# Reading an antibody interface with an Acb2/Tad1 hairpin protein

The starting design is an antibody Fv that sits against a largely helical, acidic surface of its target, an Acb2/Tad1 hairpin domain-containing protein from Alphaproteobacteria.

Starting design: VH: QVQLQESGPGLVKPSQTLSLTCSFSGFSLNANFIRVGWIRQPSGKGLEWLAHINYEGNTAYNPSLKSRLTISKDTSKNQVSLKITSVTAADTAVYFCARVQYRIYDYWGQGTLVTVSS VL: DIQMTQSTSSLSASVGDRVTITCRASQRIGNFLAWYQQKPGKAVKLLIYYASSLQSGVPSRFSGSGSGTDYTLTISSLQQEDFATYFCQQYLSLPKTFGQGTKLEIK

Target: MAEFNSTDDKRAENSGARSKYRELTQHEKDLIDAVKKSGDCFIGEMRELIMEKSQASREFSLAITHMEDAVMRAVRGITQ

Binder residues carry the prefix VH or VL and are numbered sequentially along each chain; unprefixed residues are the target's. VH Arg35 forms salt bridges with Glu45, Glu48 and Glu52, while VH His52 and VH Asn54 hydrogen-bond to Glu52. VH Arg103 rests against Gly44 and Glu48, VL Lys96 pairs with Glu48, and VL Tyr50 hydrogen-bonds to Asp40.

All structures and binding effects here are computed, and would need confirming by experiment. Each trial mutates the reference, the best design so far, and is judged against it.

## Trial 1: VL L94F

Is predicted binding gained or reduced with VL L94F? Neither; it is about the same. In CDR-L3, phenylalanine lies against Glu48 and Met51 just as leucine does. The larger hydrophobic group seems to fit, but finds no new partner.

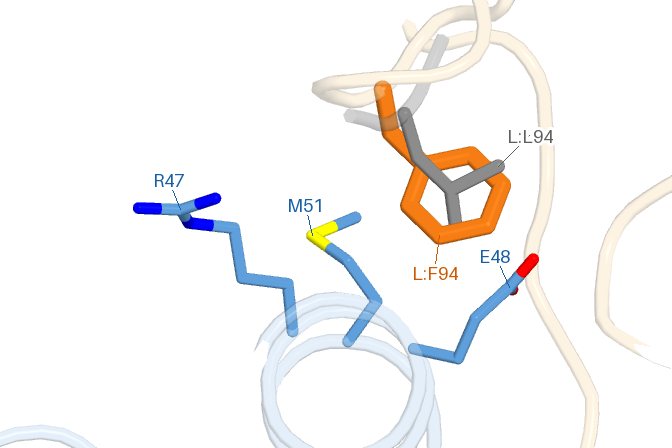
VL L94F near target Arg47, Glu48 and Met51, with the old side chain gray, the new one orange and target residues blue. The close-ups each come from a single predicted structure, whose polar contacts are dashed; the discussion ignores those that don't recur across predictions.

## Trial 2: VH H52Y

Does VH H52Y reduce how well the binder holds the target? No, the modelled hold is essentially unaffected. Tyrosine keeps this CDR-H2 position's hydrogen bond and packing with Glu52 and adds a hydrogen bond to Glu48. That bond may only repay the cost of displacing water.

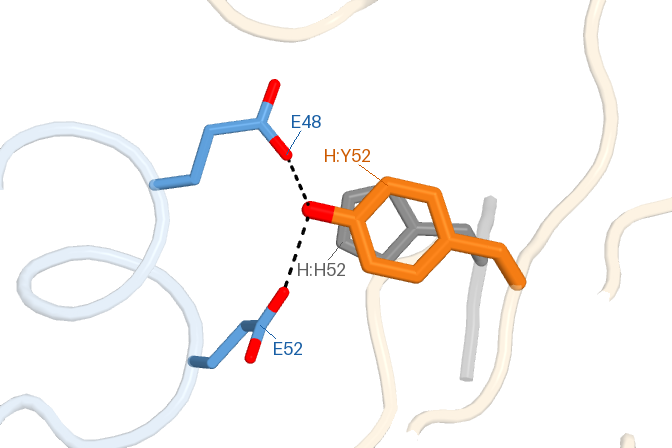
VH H52Y beside target Glu48 and Glu52.

## Trial 3: VL F32W

Is binding better after VL F32W, or not? Not better; the prediction hardly moves. The CDR-L1 phenylalanine leans on Asp40, and tryptophan extends the contact to Cys41. Covering more surface is evidently not enough here.

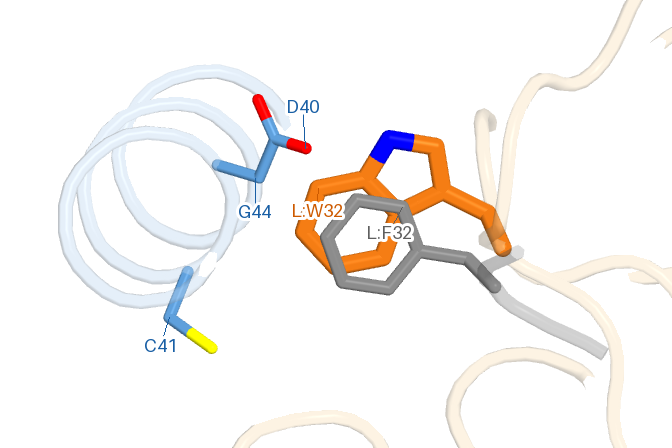
VL F32W with target Asp40, Cys41 and Gly44.

## Trial 4: VH R103D

Is binding gained or reduced with VH R103D? Reduced, by prediction. The CDR-H3 arginine lies against Gly44 and Glu48, whereas the aspartate variant cannot be placed reliably, so its contacts are unknown. A short, negative side chain plausibly loses reach and is repelled by the nearby glutamates.

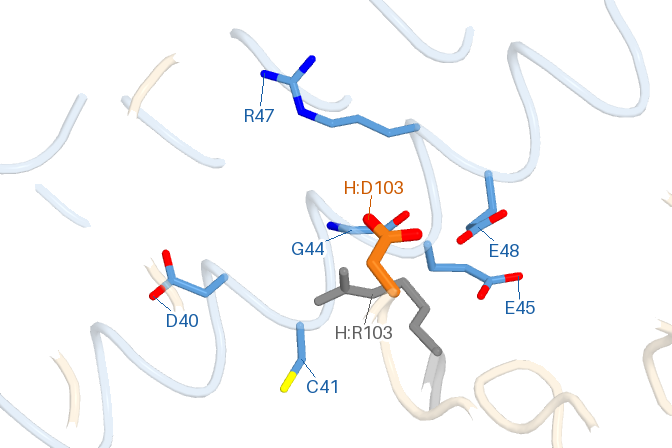
VH R103D among target residues including Gly44, Glu45 and Glu48.

## Trial 5: VL N31L

Does VL N31L loosen the binder's hold? No, the computed hold stays much the same. This CDR-L1 asparagine only grazes Met1, and leucine makes no lasting contact. At the rim, trading polar for hydrophobic appears to matter little.

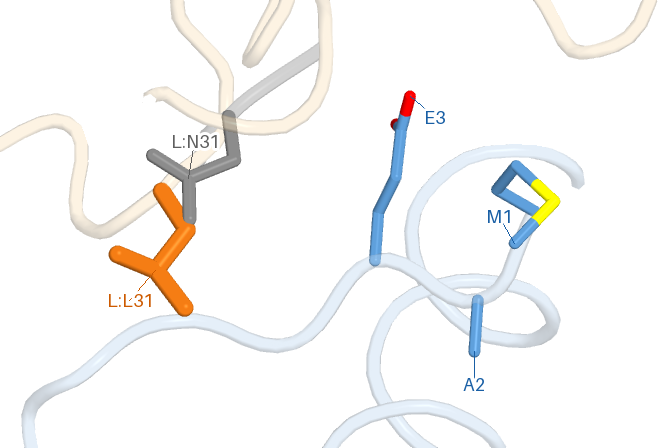
VL N31L near target Met1, Ala2 and Glu3.

## Trial 6: VH R35A

Is binding better after VH R35A, or not? It is predicted to be far worse. The CDR-H1 arginine forms salt bridges with Glu45, Glu48 and Glu52; with alanine, no dependable arrangement of the complex emerges. A methyl group has neither charge nor reach, which probably leaves this acidic cluster without its central partner.

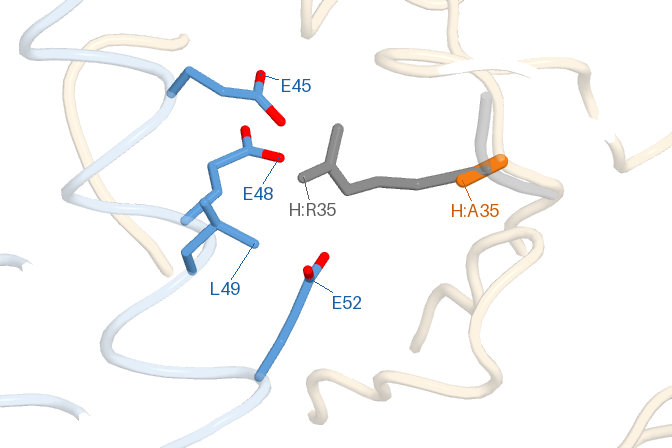
VH R35A, laid onto the reference pose, with target Glu45, Glu48, Leu49 and Glu52.

## Trial 7: VH F33S

Is binding gained or reduced with VH F33S? Neither, as computed. The CDR-H1 ring rests on Glu45, while serine has no steady partner, suggesting that the ring contributes little in this setting. The starting design remains the reference.

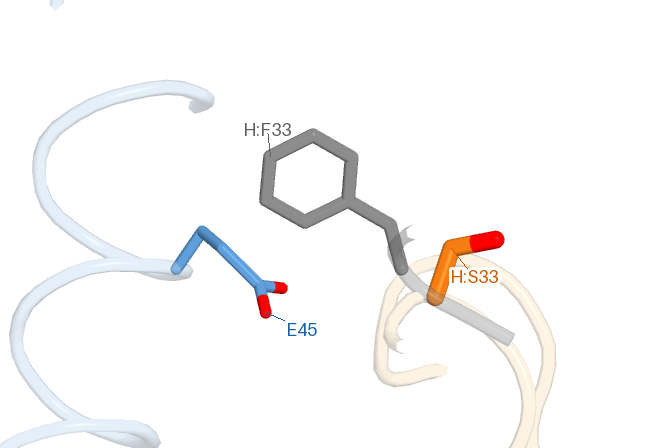
VH F33S beside target Glu45.

## Trial 8: VL L92E

Does VL L92E weaken the hold on the target? No, the predicted hold becomes firmer. In CDR-L3, leucine merely lies against Arg47, whereas glutamate forms a salt bridge with it. VH His52 also gains packing against Glu48. Matching a positive spot on an otherwise acidic face is the likely benefit, and this variant becomes the reference.

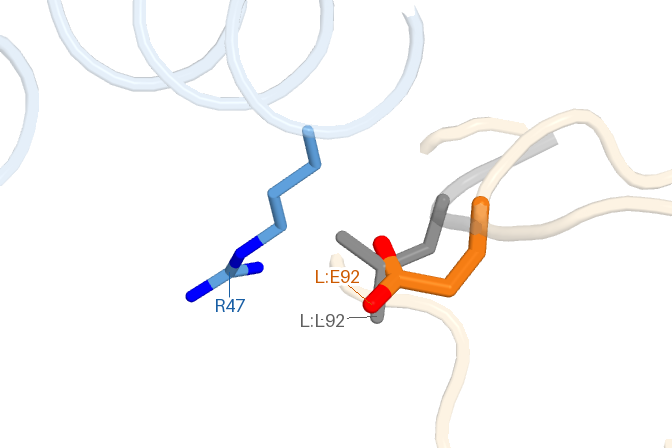
VL L92E beside target Arg47.

## Trial 9: VL E92Y

Is binding better after VL E92Y, or not? No, it is modelled as worse. Tyrosine touches Arg47 and hydrogen-bonds to it, but the salt bridge goes, as does the packing of VH His52 against Glu48. With leucine and tyrosine both behind glutamate, charge looks like the useful property. VL Glu92 stays.

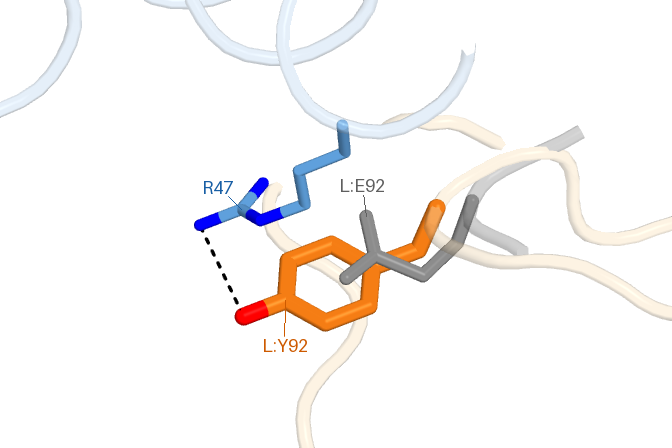
VL E92Y beside target Arg47.

## Trial 10: VH Y102H

Is binding gained or reduced with VH Y102H? Neither; the prediction is about level. Tyrosine and histidine each just brush Glu45, so this CDR-H3 position seems too loosely engaged for the choice of ring to matter.

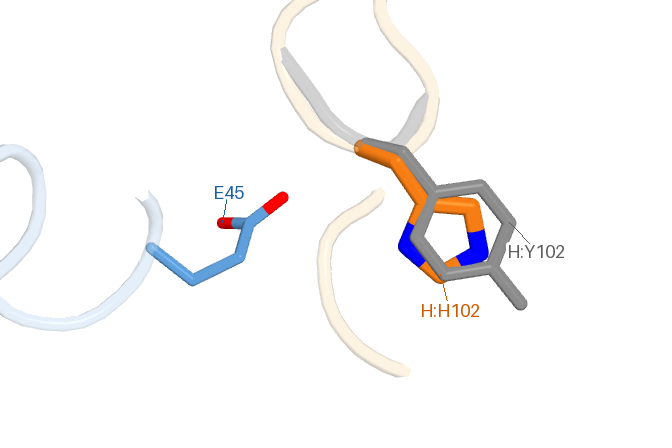
VH Y102H near target Glu45.

## Trial 11: VH R103P

Does VH R103P reduce the binder's hold? Yes, the computed hold falls sharply. In the current reference, the arginine hydrogen-bonds to the Gly44 backbone and lies along Gly44, Glu45 and Glu48. The proline variant has no trustworthy placement. Proline lacks the charge and hydrogen-bond donors, and its rigid ring may also distort CDR-H3.

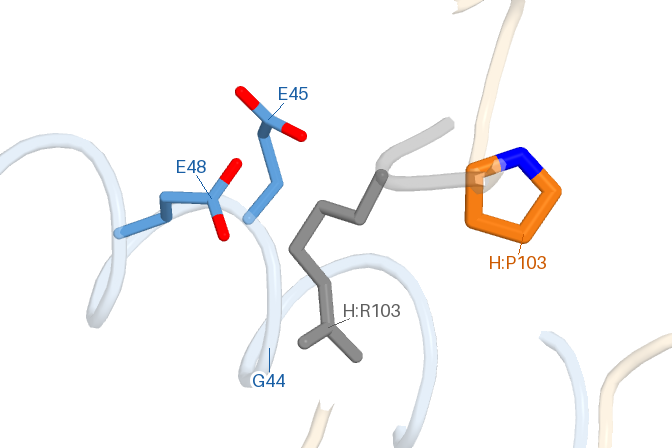
VH R103P, laid onto the reference pose, with target Gly44, Glu45 and Glu48.

## Trial 12: VL L94S

Is binding better after VL L94S, or not? Not better; it is predicted to be worse. Serine keeps leucine's contact with Met51 but loses Glu48. Elsewhere, VH Ala60 meets Met51, while VH Arg103 loses its packing against Glu45. Since phenylalanine is tolerated and serine is not, the position seems to need hydrophobic bulk. VL Leu94 stays.

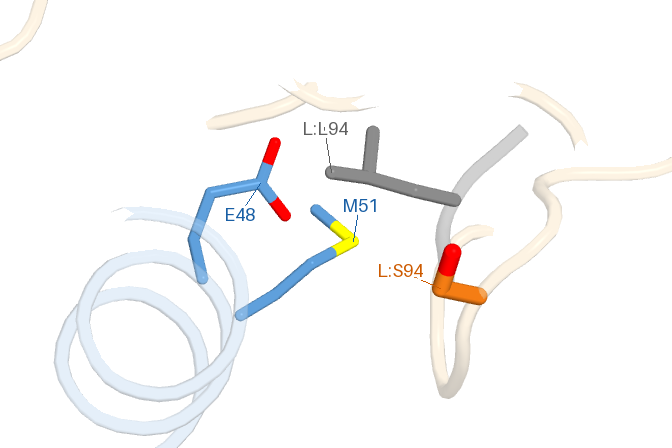
VL L94S with target Glu48 and Met51.

## Trial 13: VH V100S

Is binding gained or reduced with VH V100S? Gained, by prediction, and the mutation joins VL L92E in the reference. Neither valine nor serine steadily touches the target, so contacts do not explain the result. An effect on the shape of CDR-H3 is possible, but conjectural.

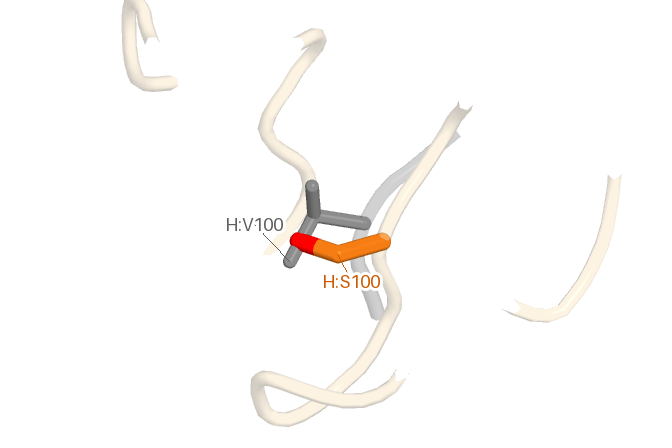
VH V100S, with no target residue close enough to be drawn.

## Trial 14: VL Y50K

Does VL Y50K loosen the hold on the target? Yes, the modelled hold is greatly reduced. The CDR-L2 tyrosine lies against Lys37 and Asp40 and hydrogen-bonds to Asp40; lysine scarcely touches either. Also lost are the hydrogen bond from VL Ser53 to Lys37, the salt bridge from VH Glu56 to Lys53 and the packing of VH His52 against Glu48. A positive charge might seem suited to Asp40, but Lys37 may repel it, and a flexible chain probably replaces a flat ring poorly.

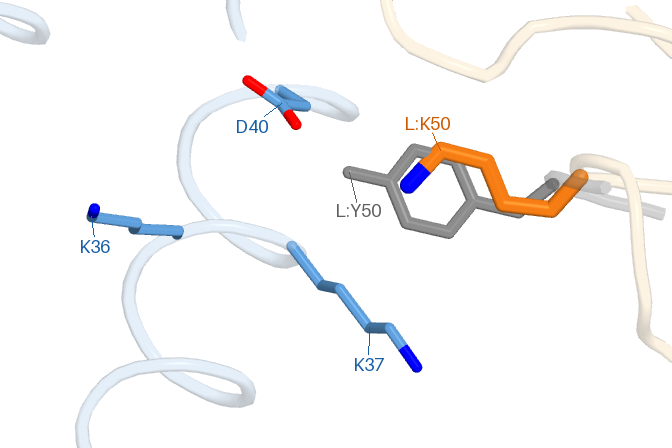
VL Y50K with target Lys36, Lys37 and Asp40.

## Trial 15: VH Y102H

Is binding better after VH Y102H, now that VH Ser100 is in place? Not better; it is again computed to be about the same. Both rings still only skim Glu45, and the reference keeps its tyrosine.

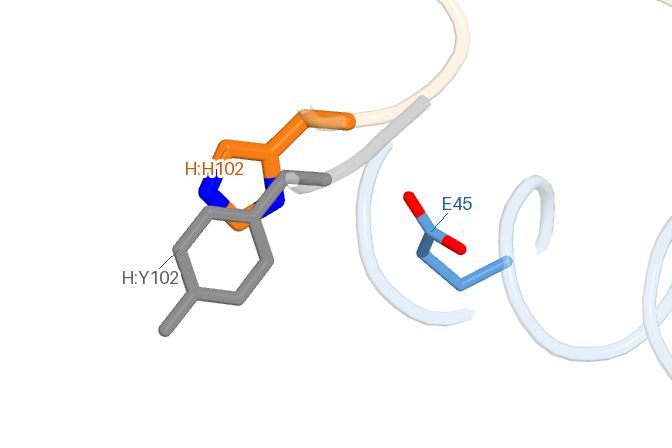
VH Y102H beside target Glu45.

## Trial 16: VH N58S

Is predicted binding gained or reduced with VH N58S? Gained, and this variant becomes the reference. The CDR-H2 asparagine presses against Glu52, which serine hardly reaches. Meanwhile VH Phe33 gains contact with Met46 and Leu49, VH Tyr55 meets Leu49, and VH Glu56 loses its salt bridge to Lys53. The smaller side chain may let these rings settle onto a hydrophobic patch worth more than the lost charge pair.

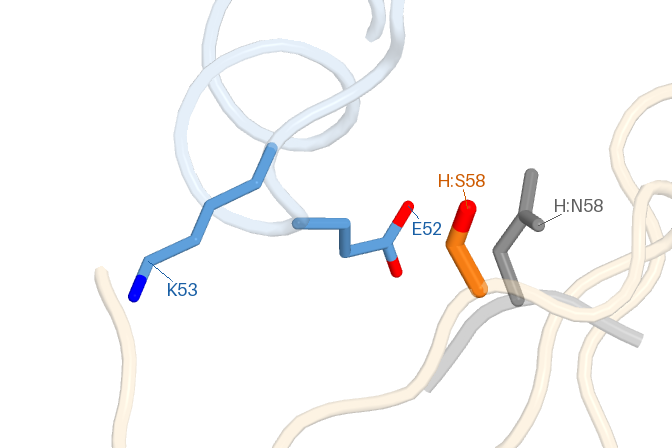
VH N58S near target Glu52 and Lys53.

## Trial 17: VH R103K

Does VH R103K reduce how well the binder holds on? Yes, the predicted hold is far weaker. Lysine keeps the charge, the hydrogen bond to the Gly44 backbone and the packing against Gly44 and Glu48, but loses Glu45. VH Phe33 leaves Met46 and Leu49, and VH Tyr55 leaves Leu49, although VH Glu56 regains Lys53. With aspartate, proline and lysine all falling short, arginine's length and broad guanidinium group appear to matter beyond charge alone.

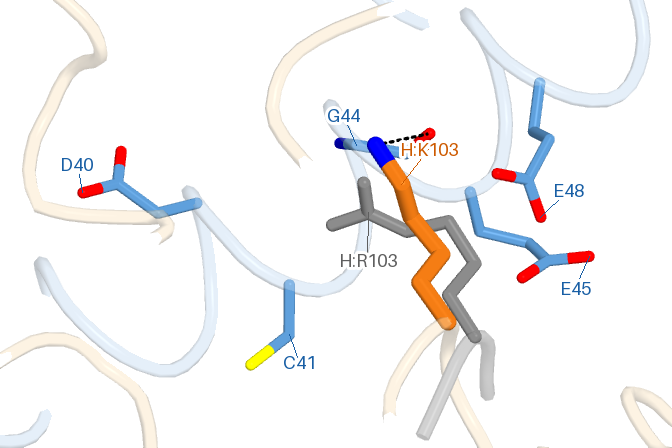
VH R103K among target residues including Gly44, Glu45 and Glu48.

## The resulting design: VL L92E + VH V100S + VH N58S

The best design overall carries these three mutations. It is predicted to bind far better than the start, with moderate confidence in the modelled interface.

Final design: VH: QVQLQESGPGLVKPSQTLSLTCSFSGFSLNANFIRVGWIRQPSGKGLEWLAHINYEGSTAYNPSLKSRLTISKDTSKNQVSLKITSVTAADTAVYFCARSQYRIYDYWGQGTLVTVSS VL: DIQMTQSTSSLSASVGDRVTITCRASQRIGNFLAWYQQKPGKAVKLLIYYASSLQSGVPSRFSGSGSGTDYTLTISSLQQEDFATYFCQQYESLPKTFGQGTKLEIK

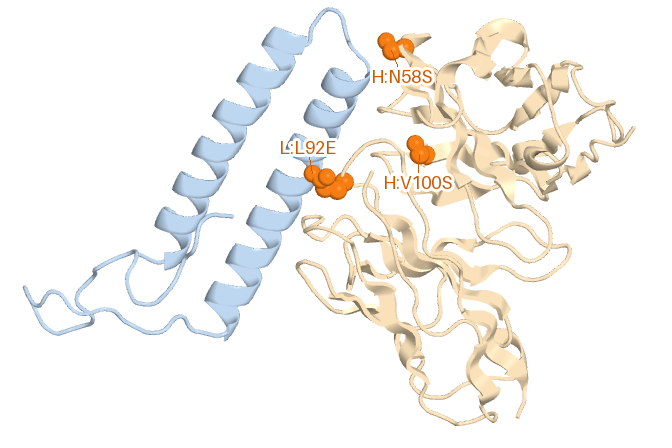
The whole final complex, with the target pale blue, the binder pale orange and the side chains changed by VL L92E + VH V100S + VH N58S as orange spheres.

## What does this target want from a binder?

The predictions favor arginine at VH 35, facing Glu45, Glu48 and Glu52, and at VH 103, beside the Gly44 backbone. They also favor tyrosine at VL 50, against Lys37 and Asp40, and a bulky hydrophobic residue at VL 94, against Glu48 and Met51. Histidine or tyrosine serves at VH 52. VH Asn54 and VL Lys96 supply further polar contacts, though no trial tests them.

Around that core, glutamate is favored at VL 92, probably for its pairing with Arg47, although that salt bridge is not among the final model's main contacts. Serine is favored at VH 58 and VH 100, apparently for indirect reasons; at VH 58 it comes with aromatic packing against Met46 and Leu49.

The predictions argue against removing either key arginine, even for lysine at VH 103, against lysine at VL 50, and against shrinking VL 94 to serine. Larger rings at VL 32, VL 94 and VH 52 bring no clear gain. Although this face is acidic, positive charge alone does not appear to satisfy it: each side chain has to suit the shape and charge of its immediate neighbors.